Side-chain requirements of a nanobody designed against AriR

The starting design is a 119-residue nanobody that sits against a largely helical surface of the Escherichia coli regulatory protein AriR, using all three complementarity-determining regions (CDRs) and part of its framework. Every structure and binding effect described here is computed rather than measured.

Target sequence: MLEDTTIHNAITDKALSSYFRSSGNLLEEESAVLGQAVTNLMLSGDNVNNKNIILSLIHSLETTNDILKADVIRKTLEIVLRYTADDM

Starting design: QWQLVESGGGLVQAGGSLRLSCTASGFTSSPFLMGWYRQTAGNEREWVAFIARRGLTIYADSVKGRFTISRDNAKNTVYLQMNSLKPEDTAVYYCAAWDDSDDDVDGYWGQGTPVTVSS

Residues are numbered sequentially along each chain, not by an antibody scheme. The binder's CDR1 rests on target Leu55 and Ile58, its CDR2 spans target Leu61, Glu62, Arg74 and Leu77, and its CDR3 gathers around target Lys51. Binder Tyr37, Trp47 and Phe50 converge on target Leu81.

The first variant combines L56I in CDR2 with D99S in CDR3. Binder Leu56 lies against target Leu61 and Glu62, and the backbone of Asp99 hydrogen-bonds to target Lys51. Predicted affinity following these edits turns out essentially unchanged, and the starting design stays. Ile56 keeps only the Glu62 contact, while Ser99 preserves the backbone bond, which evidently does not require aspartate.

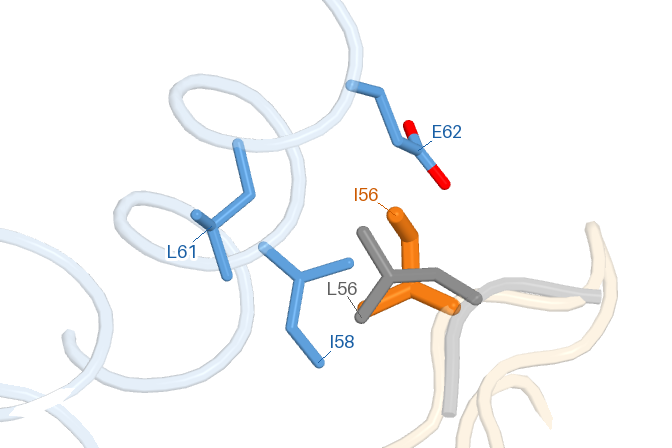
L56I beside target Ile58, Leu61 and Glu62, with the old side chain gray, the new one orange and target residues blue. Dashes in these pictures mark polar contacts in a single prediction; the description keeps to bonds found in a majority of the models.

L56F places an aromatic ring at the same position beside target Leu61 and Glu62. For predicted binding, the edit is inconsequential and is not kept. Phe56 reaches target Ile58, Leu61 and Leu77, suggesting that this patch accepts a larger hydrophobic group without rewarding it.

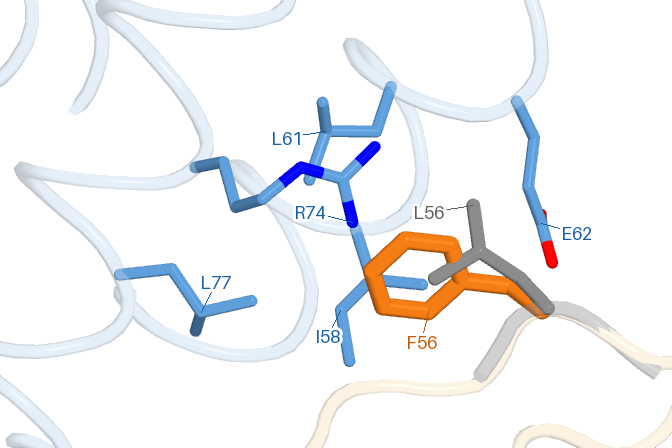
L56F with target Ile58, Leu61, Glu62, Arg74 and Leu77.

I58L shifts the branch point of binder Ile58, a CDR2 residue resting on target Leu77. With it in place, modelled binding is about the same as for the starting design, which is retained. Leucine touches target Arg74 as well as Leu77 and probably offers an equivalent nonpolar surface.

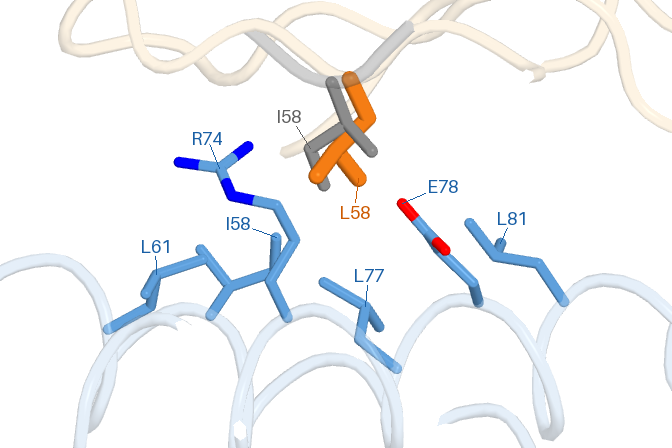
Binder edit I58L with target Ile58, Leu61, Arg74, Leu77, Glu78 and Leu81.

T57E introduces a negative charge in CDR2, where the backbone of Thr57 hydrogen-bonds to target Arg74. The variant is predicted to be neither a stronger nor a weaker binder and is set aside. Glu57 has no stable target contact, so the lost bond may matter little, or be offset by new packing elsewhere.

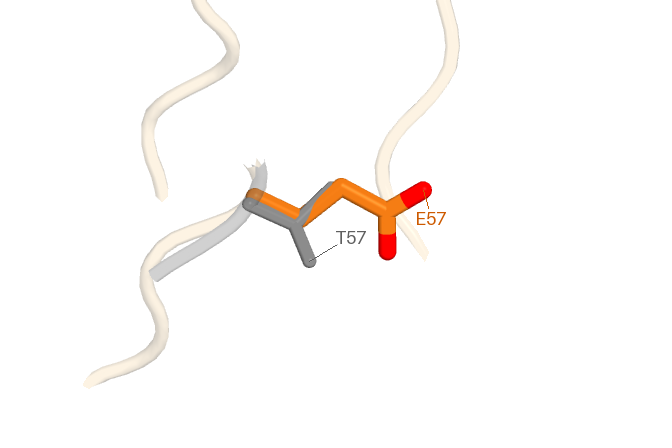
T57E, with no target residue near enough to draw.

D106G removes the side chain of CDR3 Asp106, which only grazes target Asn49. Computed affinity turns out slightly higher, making this the best design so far. Gly106 merely brushes target Lys51, while binder Trp109 gains contact with target Ala85. Glycine may let the loop settle differently, though its own contacts do not explain the gain.

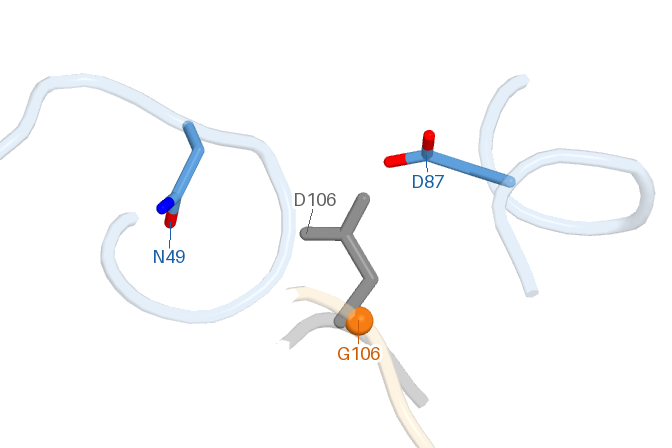
D106G with target Asn49 and Asp87.

On this new background, D99Q puts a longer, neutral amide where the Asp99 backbone bonds to target Lys51. The edit has no appreciable effect on predicted binding and is dropped. Gln99 loses the bond and only skims target Lys51 and Leu55; other CDR3 contacts with the lysine may suffice.

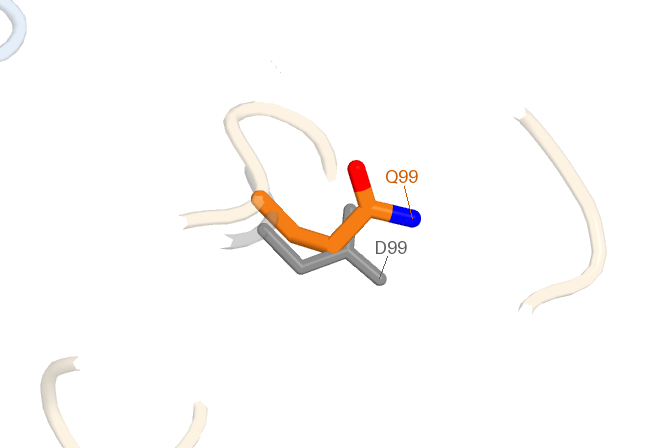
D99Q, with no target residue within drawing range.

I58D replaces the binder isoleucine lying on target Leu77 with a short acid. With it in place, predicted binding is far weaker than for the best design so far, and isoleucine stays. Asp58 forms a salt bridge with target Arg74, but gives up Leu77 and sits near the like charge of target Glu78. Lost hydrophobic packing and repulsion probably outweigh the bridge, consistent with the tolerance of leucine here.

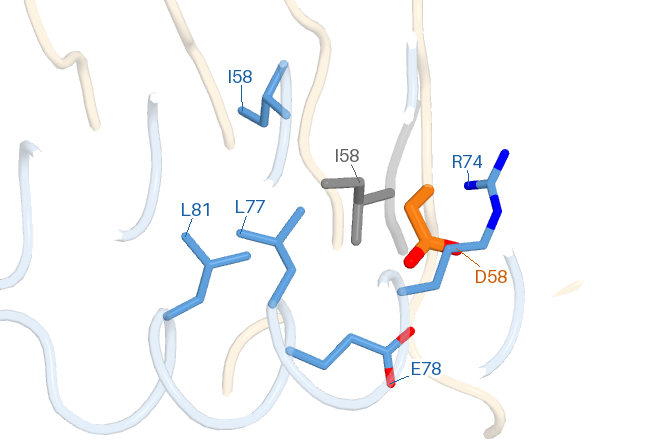
Binder edit I58D with target Ile58, Arg74, Leu77, Glu78 and Leu81.

R54G strips CDR2 of an arginine that leans on target Glu62. The variant is expected to bind neither more nor less strongly and is not carried forward. Gly54 scarcely reaches Glu62, implying that the original pairing contributes little despite its opposite charges.

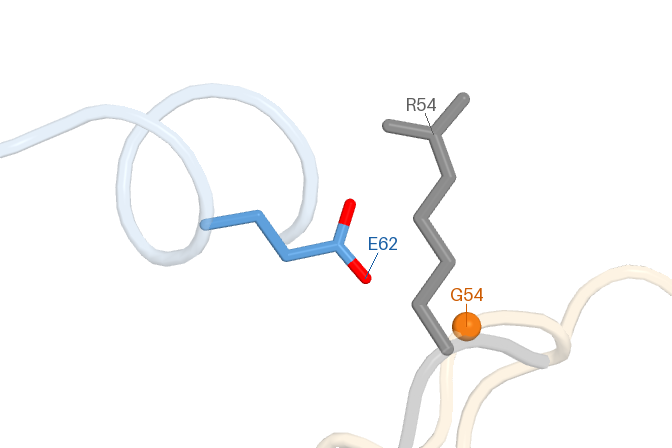
R54G with target Glu62.

A96M enlarges Ala96, which sits at the base of CDR3 without a persistent target contact. Predicted affinity turns out lower, so alanine is retained. Met96 makes only glancing contact with target Met88, while binder Tyr37 loses its hydrogen bond to the target Leu81 backbone and binder Trp109 leaves target Ala85. The extra bulk plausibly displaces these framework residues.

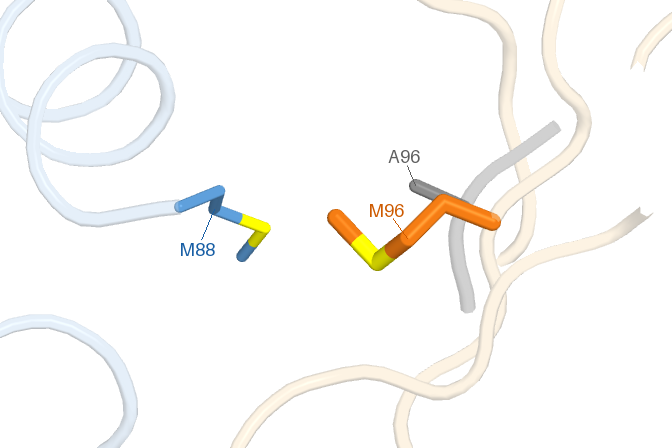
A96M with target Met88.

G107P constrains CDR3 at a glycine that lightly touches target Met88. For modelled binding, the edit is slightly beneficial, and it joins D106G. Pro107 settles against target Thr84 and binder Trp98 gains target Leu81, although binder Trp109 loses Met88. The ring may both supply packing surface and steady the loop.

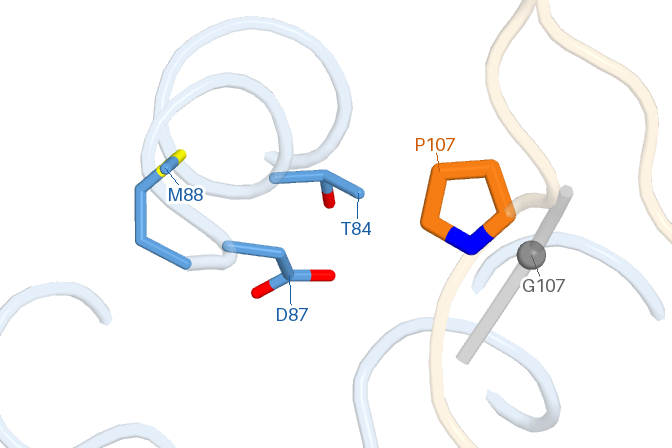
G107P with target Thr84, Asp87 and Met88.

D104Y replaces a CDR3 aspartate whose backbone, at this stage, hydrogen-bonds to target Lys51. With tyrosine in place, predicted binding is slightly stronger than for the best design so far, and the edit is kept. The backbone bond persists, binder Phe32 and Leu33 gain contact with target Ile58, and binder Trp109 regains target Met88. The benefit may therefore be indirect.

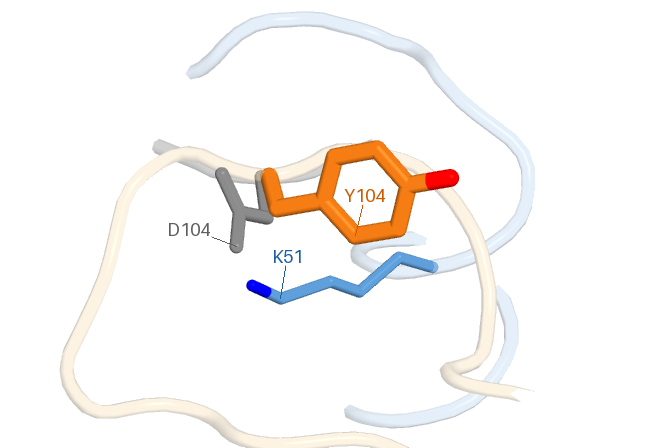
D104Y with target Lys51.

W98F and V105P are then made together in CDR3. Binder Trp98 lies against target Lys51, Ile54, Leu81 and Thr84, and Val105 against target Asn49. The variant is predicted to be the stronger binder, and both edits are carried forward. Phe98 keeps the same partners with a smaller ring, while Pro105 retains Asn49 and adds a backbone-to-backbone hydrogen bond with Lys51. Binder Trp47 also bonds to the target Glu78 backbone. A better aromatic fit or a firmer loop could be responsible, but neither edit is tested alone.

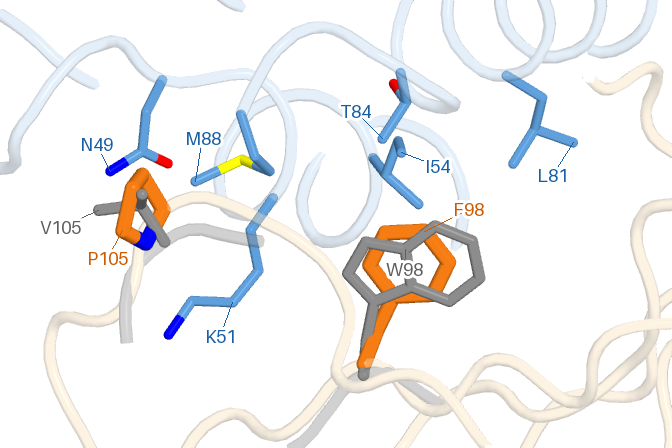
W98F and V105P with target Asn49, Lys51, Ile54, Leu81, Thr84 and Met88.

L56I returns on its own, with binder Leu56 now resting only on target Leu61. Computed affinity turns out about the same, and leucine stays. Ile56 touches target Leu61 and Glu62, again suggesting latitude in hydrophobic shape at this position.

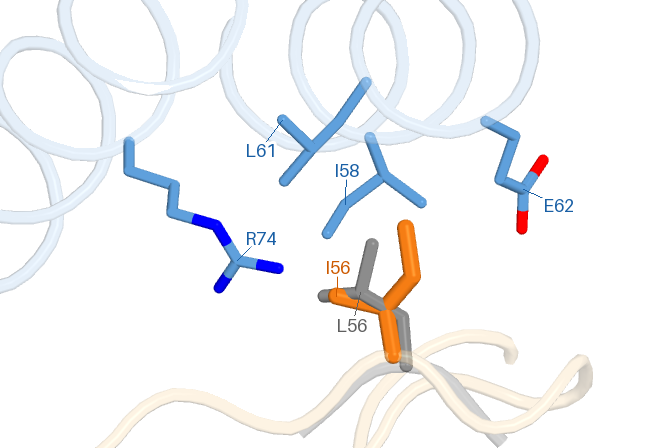
L56I with target Ile58, Leu61, Glu62 and Arg74.

D99Y and D102W exchange two CDR3 acids for aromatics. Both aspartates bond to target Lys51 through their backbones, and Asp102 also forms a salt bridge with it. For predicted binding, the pair is inconsequential and is not adopted. Both new residues only graze Lys51, and binder Tyr104 loses its bond to it. The backbone of binder Ser101 now bonds to the lysine and binder Asp100 meets target Leu55, so the loop may compensate by rearranging.

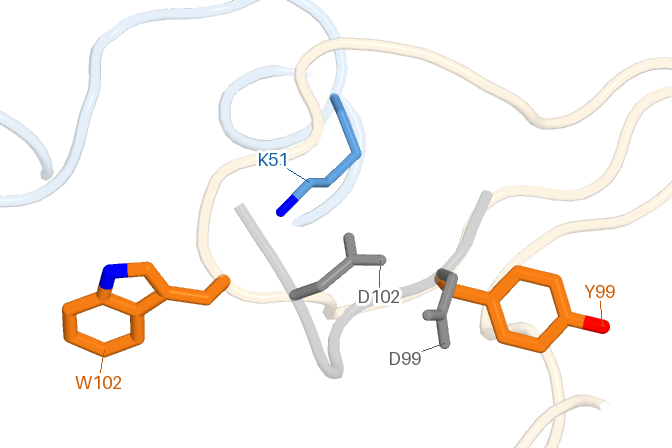
D99Y and D102W with target Lys51.

P105A and G106D alter the proline that touches target Asn49 and bonds to target Lys51, along with the glycine that brushes that lysine. With both in place, modelled binding is about the same as for the best design so far, which stands. Ala105 keeps Asn49 but loses the backbone bond, and Asp106 approaches the like charge of target Asp87. These contacts do not explain the absence of a penalty, which hints that neither Pro105 nor Gly106 is essential in this background.

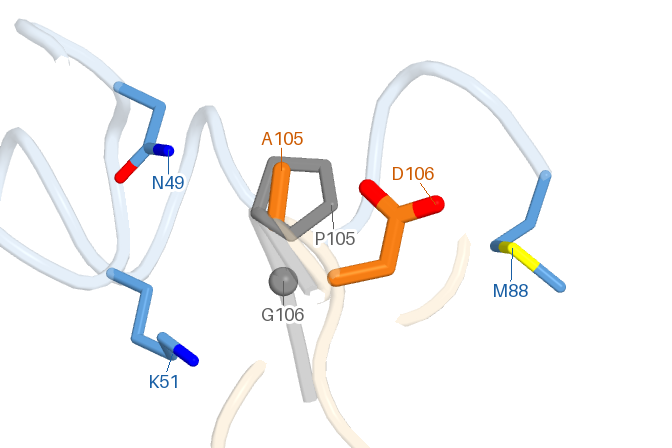
P105A and G106D with target Asn49, Lys51 and Met88.

The best design overall carries W98F, D104Y, V105P, D106G and G107P, all in CDR3. It is predicted to bind far better than the starting design, with a confidently modelled interface.

Final design: QWQLVESGGGLVQAGGSLRLSCTASGFTSSPFLMGWYRQTAGNEREWVAFIARRGLTIYADSVKGRFTISRDNAKNTVYLQMNSLKPEDTAVYYCAAFDDSDDYPGPYWGQGTPVTVSS

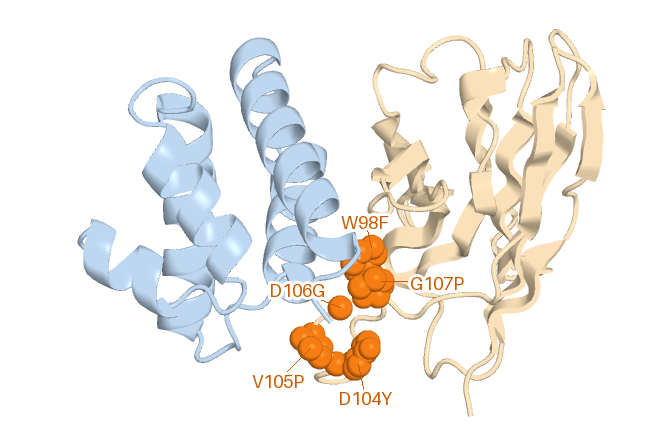
The final complex, with the target pale blue, the binder pale orange and side chains that differ from the start as orange spheres.

Against AriR, the predictions favor a binder that covers the nonpolar surface around target Ile54, Leu55, Leu77 and Leu81. Aromatic residues at binder positions 32, 37, 47, 50 and 98 provide most of this cover, although only position 98 is varied. Binder position 58 calls for an aliphatic side chain such as isoleucine or leucine, whereas position 56 accepts several hydrophobic shapes, and positions 54 and 57 tolerate the replacements tried. CDR3 holds target Lys51 largely through backbone hydrogen bonds, which seems to leave considerable freedom at positions 99 and 102. The favored loop has Phe98 together with Pro105, with smaller gains from Tyr104, Pro107 and, less consistently, Gly106. The changes to avoid are an acid at binder position 58, even one that gains a salt bridge, and bulk at position 96, where a small residue appears to preserve the framework's contacts with the target.